Student: The target is lipoate--protein ligase from Methanomassiliicoccales, possibly one domain of it: MERRVRVAGGKTLVLDVDCQGEEVVRIRISGDFFFYPEEGLAKLESFLVEEKVWKANDPGAIIADYLSENDLRAVGFGPSDLAFLLRGSKC

The starting antibody Fv, numbered sequentially along each chain, is: VH: QITLKESGPTLVKPTQTLTLTCTVSGFSLTSYYVNWIRQPPGKALEWLGVIGPTGLEFYNAAFMSRLTITKDNSKNQVVLTMNNMDPVDTATYYCARMDDEGNYYAFDYWGQGTLVTVSS VL: DIQMTQSPSSLSASVGDRVTITCKASQDIDSYLAWYQQKPGKAPKLLIYDASTRATGVPDRFSGSGYGTDFTFTISSLQPEDIATYFCQQTDDPVTTFGQGTKLEIK

Backbone model:
């Protein structure tokens, strides 16, 4: 499953969800944004899958806490944007 | 008092571009999502797209090629632009406020709606 | 897209009757289901979200239940002012979809 969004200024954010049977096995976030440190993006993607963040009651808060606790920063999208796009991440 | 109000032309000719403005009051566009929804006469509501607090825009795939949603936070305005209008696009158009996951993404406040007729 | 199917399409009942409307999702939407009331010529009004939580100011006679794919909306004792079309919405997917509505009339 792929979701493409437009952000102010004509930028694109893309969310890809890979399935193995009925299980989500990979989430990939790509597009026009900055993520610091850059290596942290893959850790975030793994965290989302491992904790099934899209099924939580408050995914935005979980993402915000993860970013803060691991000294990660995104420019171009916020935790609530990612929580919104993750809704319905099902196979 | 939270309000949303749609404004713009009520009659559009085929192939023309529709521009509708949703003016909001009682809340900040930096804190809430605003959706556009339409209801063709006698038919079900149809979601068109949404613009979020950070400016994130997400669209129904059926309309994505001809639909743009923009906003001006300081003017409390959300603007729908829909290209290449056709008579099948005749509908009442609504804007509606959506909170985030805390209110389970329900549309808690709606505008009164504006009927747009597309006819030669 | 997630399809939302309501039953019945229309319903006629007397003041004081218990009214039940159902909504079925084409896939599991957990509890992400809202109910709206729309009176003729008016904007929809949110009644229920999260399947069963009443929105602020909504009278106790309105209730909702369900989880997964099958949802029920109930008016425990129909009042004259409840004449409206009622519809459900799934909010589990960002591509939100609506039921076709149930027109409620009073005999």
């Amino acid at each position: 499953m792929e979701r493409r969004v437009r952000v102010a200024g004509g930028k694109t954010l893309v969310l890809d969800v890979d399935c193995q049977g009925e299980e989500v096995v990979r989430i990939r976030i790509s597009g026009d944004f900055f993520f610091y440190p850059e290596e942290g993006l893959a850790k975030l993607e793994s965290f989302l899958v491992e904790e099934k963040v899209w099924k939580a009651n408050d995914p935005g808060a979980i993402i915000a806490d993860y970013l803060s606790e691991n000294d990660l920063r995104a420019v171009g999208f916020g935790p609530s944007d990612l929580a919104f796009l993750l809704r319905g991440s099902k196979c | 008092q939270i309000t949303l109000k749609e404004s713009g032309p009520t009659l559009v000719k085929p192939t023309q571009t529709l521009t509708l403005t949703c003016t909001v009051s009682g809340f900040s566009l930096t804190s809430y999502y605003v959706n556009w929804i339409r209801q063709p006469p006698g038919k079900a509501l149809e979601w068109l797209g949404v613009i979020g607090p950070t400016g994130l825009e997400f669209y129904n795939a059926a309309f994505m090629s001809r639909l743009t949603i923009t906003k001006d936070n300081s003017k409390n305005q959300v603007v729908l632009t829909m290209n290449n209008m056709d008579p099948v696009d005749t509908a009442t158009y609504y804007c509606a406020r959506m909170d985030d996951e805390g209110n389970y993404y329900a549309f808690d406040y709606w505008g009164q709606g504006t009927l747009v007729t597309v006819s030669s | 897209d997630i399809q939302m199917t309501q039953s019945p399409s229309s319903l006629s009942a007397s003041v004081g009757d218990r009214v039940t409307i159902t909504c079925k999702a084409s896939q599991d939407i957990d509890s992400y289901l809202a109910w709206y009331q729309q009176k003729p010529g008016k904007a929809p009004k949110l009644l229920i979200y999260d399947a069963s939580t009443r929105a602020t100011g909504v009278p106790d006679r309105f209730s909702g239940s369900g989880y997964g794919t099958d949802f029920t909306f109930t008016i425990s004792s129909l009042q004259p002012e409840d004449i409206a079309t009622y519809f459900c919405q799934q909010t589990d997917d960002p591509v939100t979809t609506f039921g076709q509505g149930t027109k409620l009339e009073i005999k």

All structures and binding effects here come from computation, not measurement. What does VL D92Y do?

Tutor: Predicted binding is about unchanged, so the starting design remains the current lead. VL Tyr92 keeps the backbone hydrogen bond to target Gly88 and trades a salt bridge with target Lys90 for packing against both residues. The exchange appears roughly even.

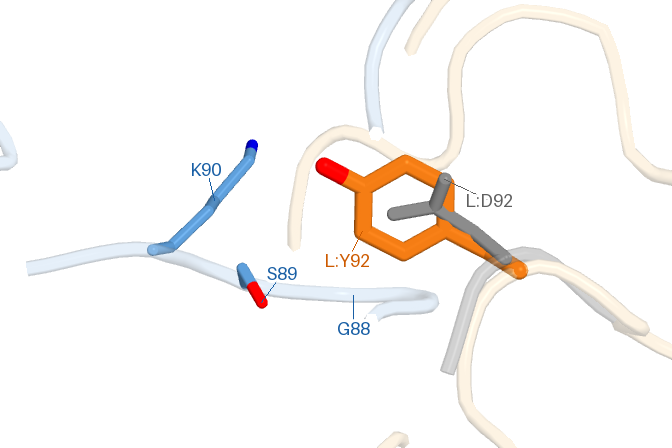
VL D92Y beside target Gly88 and Lys90, with the old side chain gray, the new one orange and target residues blue. The close-ups each come from a single predicted structure, whose polar contacts are dashed; the text counts only contacts that most of the models share.

Student: What about VH E57D, Y59V, E101Y and Y105T?

Tutor: This mutant is expected to be a weaker binder. The shorter VH Asp57 and Val59 let go of target Arg6, and VH Tyr101 loses the glutamate's contacts with target Asp58 through Gly60. VH Thr105 meets target Phe84 instead of Arg87. The whole pose shifts, making blame hard to assign.

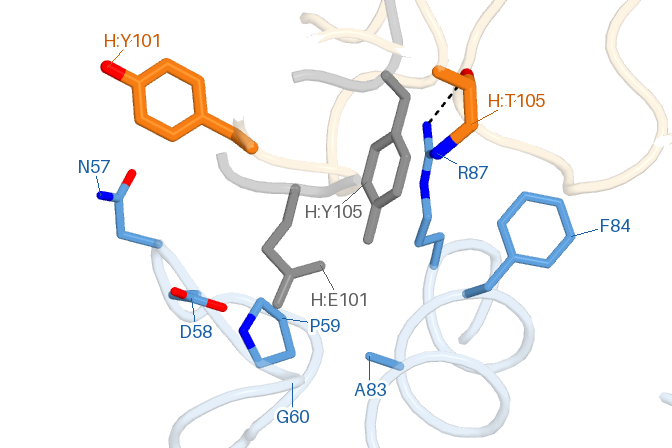
VH E101Y and Y105T with target Asp58, Pro59, Phe84 and Arg87.

Student: And VH Y33G with VL D92E and D93S?

Tutor: That combination is computed to be strongly unfavorable. No reliable arrangement of the complex emerges, so the new contacts are unknown. Glycine removes the VH Tyr33 ring that rests on target Phe84, and serine cannot reproduce the VL Asp93 salt bridge to target Arg3. Either loss could matter.

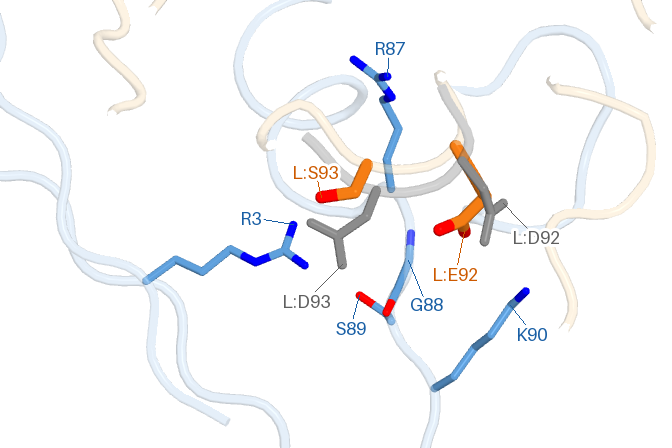
VL D92E and D93S overlaid on the earlier pose, near target Arg3, Arg87 and Lys90.

Student: How does VL D93Y fare alone?

Tutor: It is computed to be unfavorable. VL Asp93 pairs with target Arg3 and hydrogen-bonds through its backbone to target Arg87, whereas tyrosine only grazes them. Hydrogen bonds to target Arg6 and Gly88 also disappear. A small acid seems better suited to this basic patch than a neutral ring.

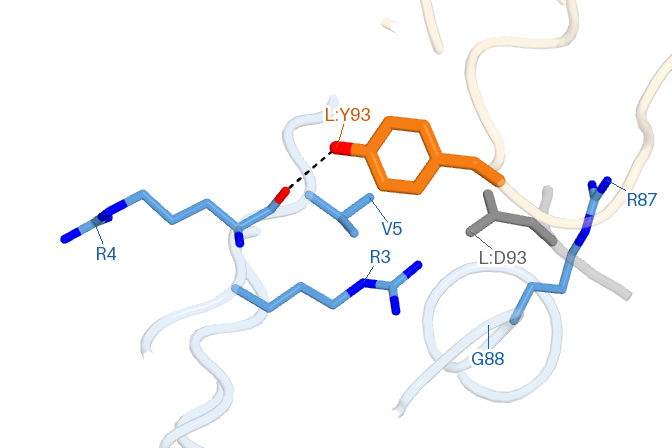
VL D93Y among target Arg3, Val5 and Arg87.

Student: What happens with VH Y33H, T54E and D100P plus VL D92Y?

Tutor: The mutant is expected to be a stronger binder and becomes the current lead. VH Thr54 contacts only target Asp81, but glutamate hydrogen-bonds to the backbone of target Gly78, Ser80 and Asp81, and to the Ser80 side chain. Exposed backbone NH groups at the start of a helix welcome a carboxylate, which may outweigh repulsion from Asp81.

VH His33 bonds to target Asp81 while still touching Phe84, and the backbones of VH Gly55 and Leu56 also bond to that aspartate. VH Pro100 makes no lasting contact. Since VL D92Y is neutral alone, the gain probably lies among the VH changes.

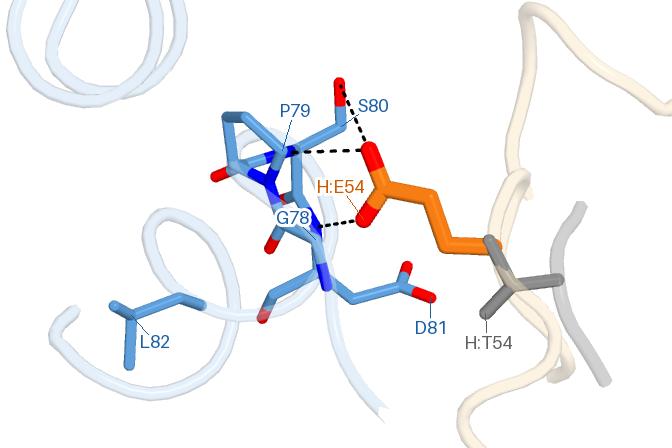
VH T54E beside target Gly78, Pro79, Ser80 and Asp81.

Student: What about VH M98E with VL T91E and Y92S?

Tutor: Together they are computed to be unfavorable. VH Glu98 gains a salt bridge to target Arg87 but gives up methionine's packing against target Phe84. VL Glu91 and Ser92 lose backbone hydrogen bonds to target Arg87 and Gly88. One new charge pair apparently cannot cover those losses.

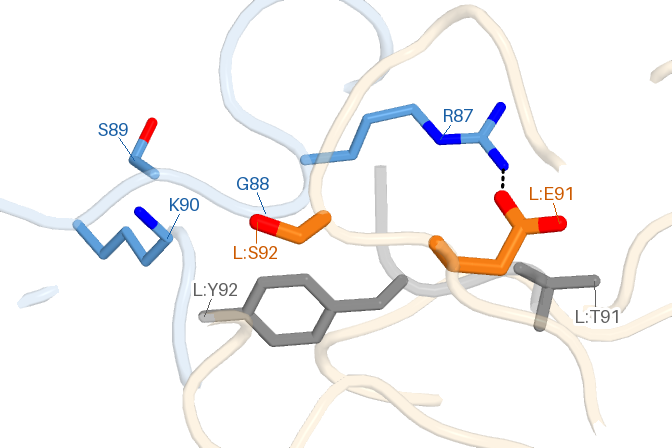
VL Y92S and T91E along target Arg87 through Lys90.

Student: And VH E54N and Y105Q with VL T91Y?

Tutor: A much weaker binder is expected. VH Asn54 reduces the glutamate's network to a hydrogen bond with target Asp81. VH Gln105 loses the ring's contacts with target Phe84 and Arg87, and VL Tyr91 merely brushes the arginine that threonine's backbone bonds to.

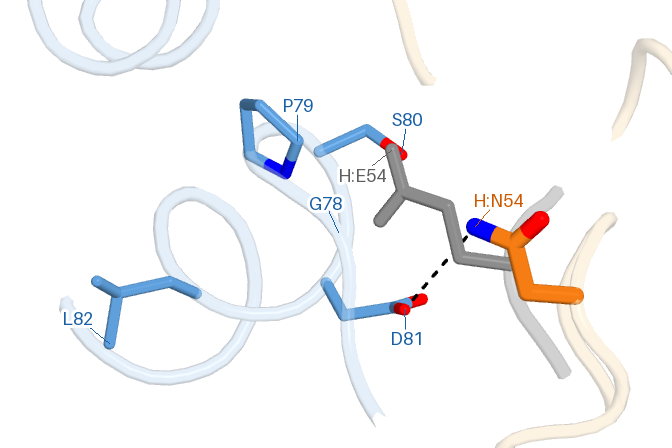
VH E54N near target Gly78, Ser80 and Asp81.

Student: How do VH G52R and F58Q with VL T91Q and P94F compare?

Tutor: They are computed to be highly unfavorable, and the antibody sits differently. VH Arg52 pairs with target Asp81, and VL Gln91 keeps its backbone bond to target Arg87. However, VH Gln58 leaves target Val5 and Phe84 for Arg6 and Val7. VL Pro94 nestles among target Arg3, Phe84, Leu85 and Arg87, while phenylalanine reaches only Phe84, perhaps because it cannot fit there.

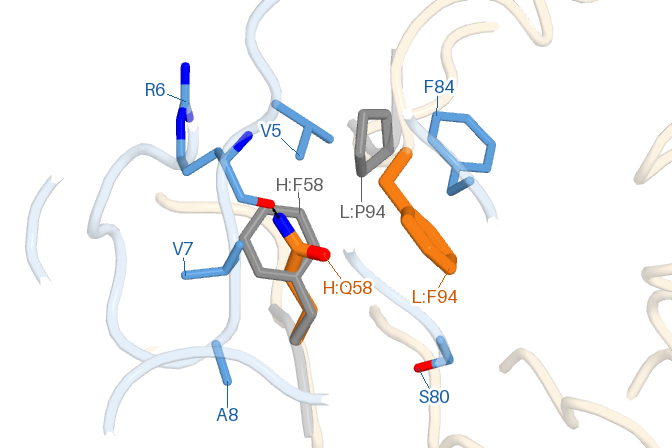
VL P94F and VH F58Q near target Val5, Arg6 and Phe84, with the old binder overlaid on the new pose.

Student: What do VH E54S and VL P94Y do?

Tutor: This mutant is expected to be a far weaker binder. VH Ser54 keeps just a hydrogen bond to target Asp81, and VL Tyr94 retains target Arg3 and Phe84 but loses Leu85 and Arg87. Both the shorter polar group and the bulkier ring may contribute.

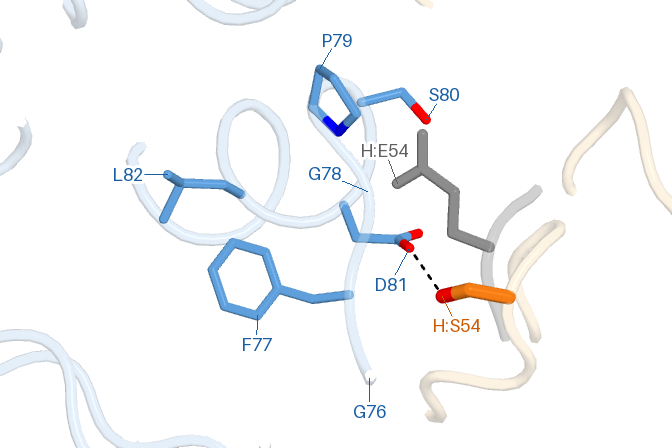
VH E54S beside target Gly78, Ser80 and Asp81.

Student: What about VH F58L with VL Y32K?

Tutor: The pair is computed to be strongly favorable and joins the current lead. VH Leu58 touches target Val5 and Phe84 just as phenylalanine does, and VL position 32 has no stable contact before or after. VH Glu57 gains a salt bridge to target Arg6, while some other contacts with target Arg6 and Arg87 vanish. These contacts do not explain so large a gain.

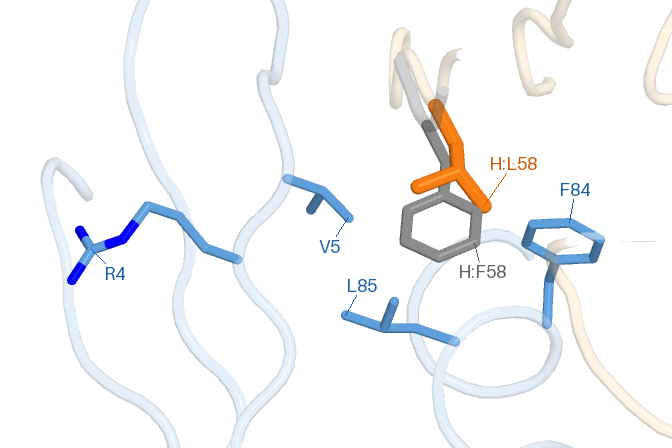
VH F58L with target Val5, Phe84 and Leu85.

Student: And VH E54S with G102N?

Tutor: That is expected to be a much weaker binder. VH Ser54 reaches target Phe77, Gly78 and Asp81 but lacks glutamate's bonds to target Ser80. VH Asn102 makes no lasting contact. Elsewhere, VH Glu57 loses its salt bridge, and VH Asn103 its backbone bond to target Asn57.

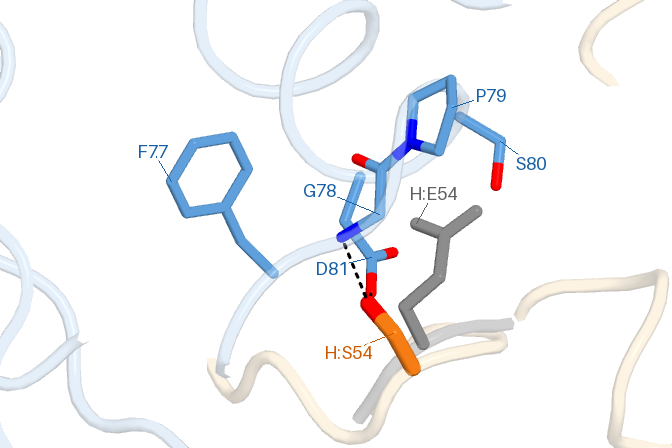
VH E54S alongside target Phe77 through Asp81.

Student: How about VH G102N, Y104L and A106P?

Tutor: These changes are computed to be favorable, and all three carry forward. VH Asn102 skims target Asn57 as glycine does, VH Leu104 newly grazes target Arg87, and VH Pro106 stays off the target. VH Leu58 even loses contact with target Phe84. An effect on loop shape is possible, but the contacts give no clear reason. Since G102N is tolerated here, E54S looks the likelier problem in the previous mutant.

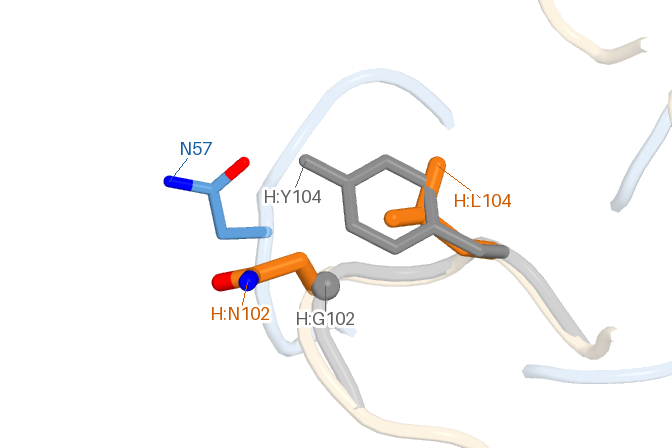
VH G102N and Y104L with target Asn57.

Student: What does VH D99S do alone?

Tutor: It is expected to give a stronger binder, now the current lead. Neither residue holds a steady contact with the target. Elsewhere, VL Gln27 and Tyr92 pick up target Ser89, while VL Asp28 loses a salt bridge to target Lys90. The benefit is presumably indirect, perhaps through the loop's charge or shape.

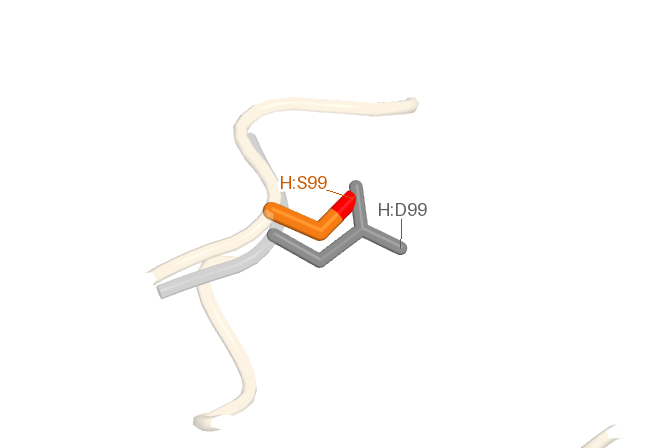
VH D99S, with no target residue close enough to draw.

Student: And VH H33F, G55V and Y59W?

Tutor: This set is computed to be very unfavorable. VH Val55 adds contacts with target Val7 and Ala8, and VH Trp59 lies against target Arg6. But VH Phe33 cannot make histidine's hydrogen bond to target Asp81, and VH Glu54 loses bonds to that residue too. Extra packing seems a poor substitute for this polar network.

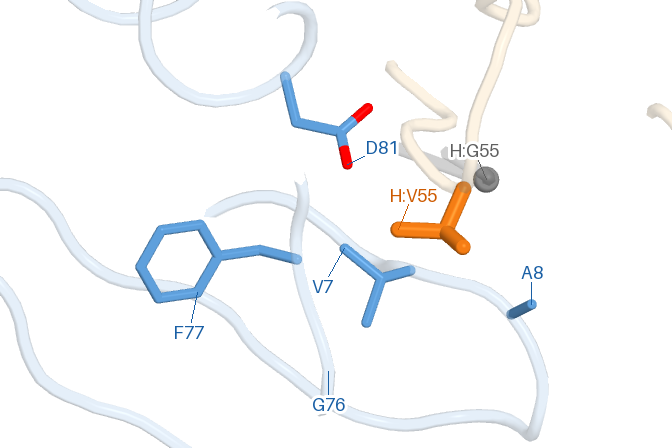
VH G55V near target Val7, Ala8 and Asp81.

Student: What about VL T91E and P94L?

Tutor: A weaker binder is expected. VL Glu91 keeps the backbone bond to target Arg87, and VL Leu94 touches the same residues as proline. Between them, however, VL Tyr92 loses its hold on target Gly88, and VL Gln27 releases target Ser89. Proline's rigidity may help position this loop, though the two changes cannot be separated.

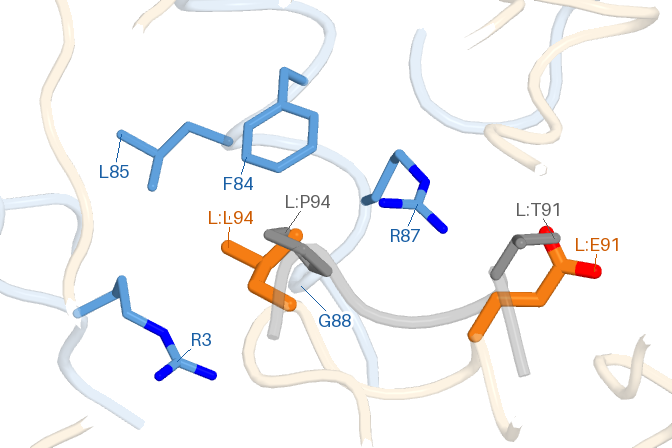
VL P94L and T91E with target Arg3, Phe84, Leu85 and Arg87.

Student: How does VH E54S fare with VL Q27I and Y92T?

Tutor: The combination is computed to be strongly unfavorable. VH Ser54 again lacks the bonds to target Ser80. VL Ile27 cannot make glutamine's hydrogen bond to target Ser89, and VL Thr92 loses the backbone bond to target Gly88. New bonds from VL Asp28 and Asp30 to target Lys90 apparently do not compensate.

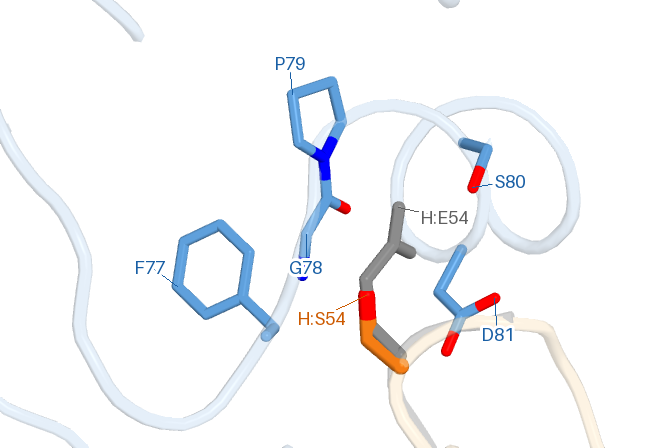
VH E54S with target Phe77, Gly78, Ser80 and Asp81.

Student: And VH H33Y, E54T and L58F with VL Y92D?

Tutor: Restoring these starting residues is expected to give a weaker binder. VH Phe58 packs more widely, and VL Asp92 regains its salt bridge to target Lys90. Yet VH Thr54 bonds only to target Asp81, which loses its bonds from VH positions 33, 55 and 56. This again suggests that the network at the helix start matters.

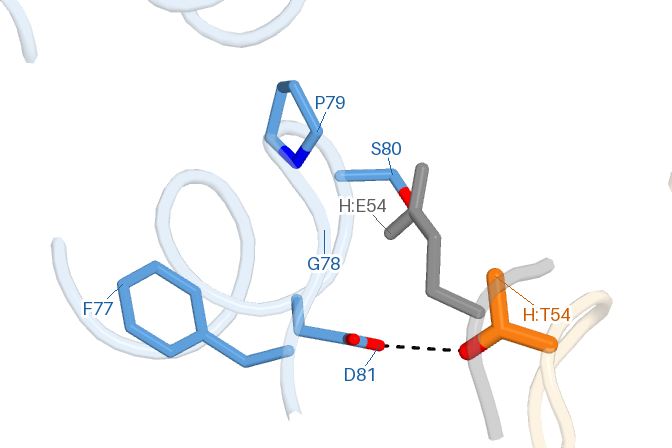
VH E54T beside target Gly78, Ser80 and Asp81.

Student: Which design is best overall?

Tutor: The current lead, which is expected to be a far stronger binder than the start. It carries VH Y33H, T54E, F58L, D99S, D100P, G102N, Y104L and A106P, with VL Y32K and D92Y: VH: QITLKESGPTLVKPTQTLTLTCTVSGFSLTSYHVNWIRQPPGKALEWLGVIGPEGLELYNAAFMSRLTITKDNSKNQVVLTMNNMDPVDTATYYCARMSPENNLYPFDYWGQGTLVTVSS VL: DIQMTQSPSSLSASVGDRVTITCKASQDIDSKLAWYQQKPGKAPKLLIYDASTRATGVPDRFSGSGYGTDFTFTISSLQPEDIATYFCQQTYDPVTTFGQGTKLEIK

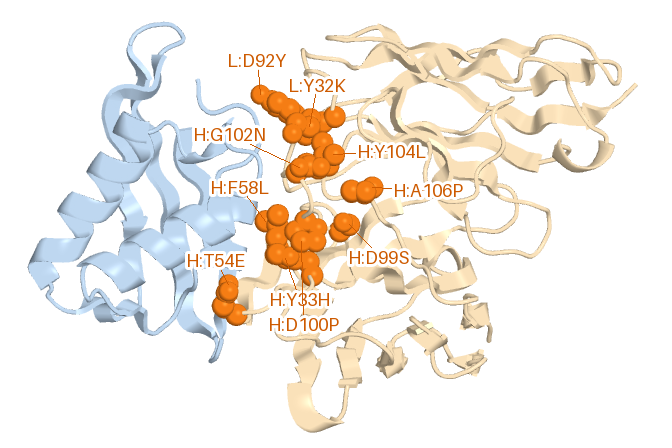
The final complex, with the target pale blue, the binder pale orange and side chains that differ from the start as orange spheres.

Student: What does this target want from a binder?

Tutor: The predictions favor hydrogen bonds around target Gly78 through Asp81, supplied by VH Glu54, His33 and the backbone of VH Gly55 and Leu56. They favor nonpolar cover over target Val5, Phe84 and Leu85, from VH Leu56, Leu58, Met98 and Tyr105 and the compact VL Pro94. Acids suit two arginines, with VL Asp93 at target Arg3 and VH Glu57 at target Arg6. VL positions 91 and 92 hold target Arg87 and Gly88 through their backbones, and either aspartate or tyrosine serves at 92. Away from direct contact, serine is preferred to aspartate at VH position 99.

The predictions disfavor tyrosine at VL position 93, along with mutants carrying shorter side chains at VH position 54 or larger ones at VL positions 91 and 94. Most changes come in groups, so those last preferences remain inferences.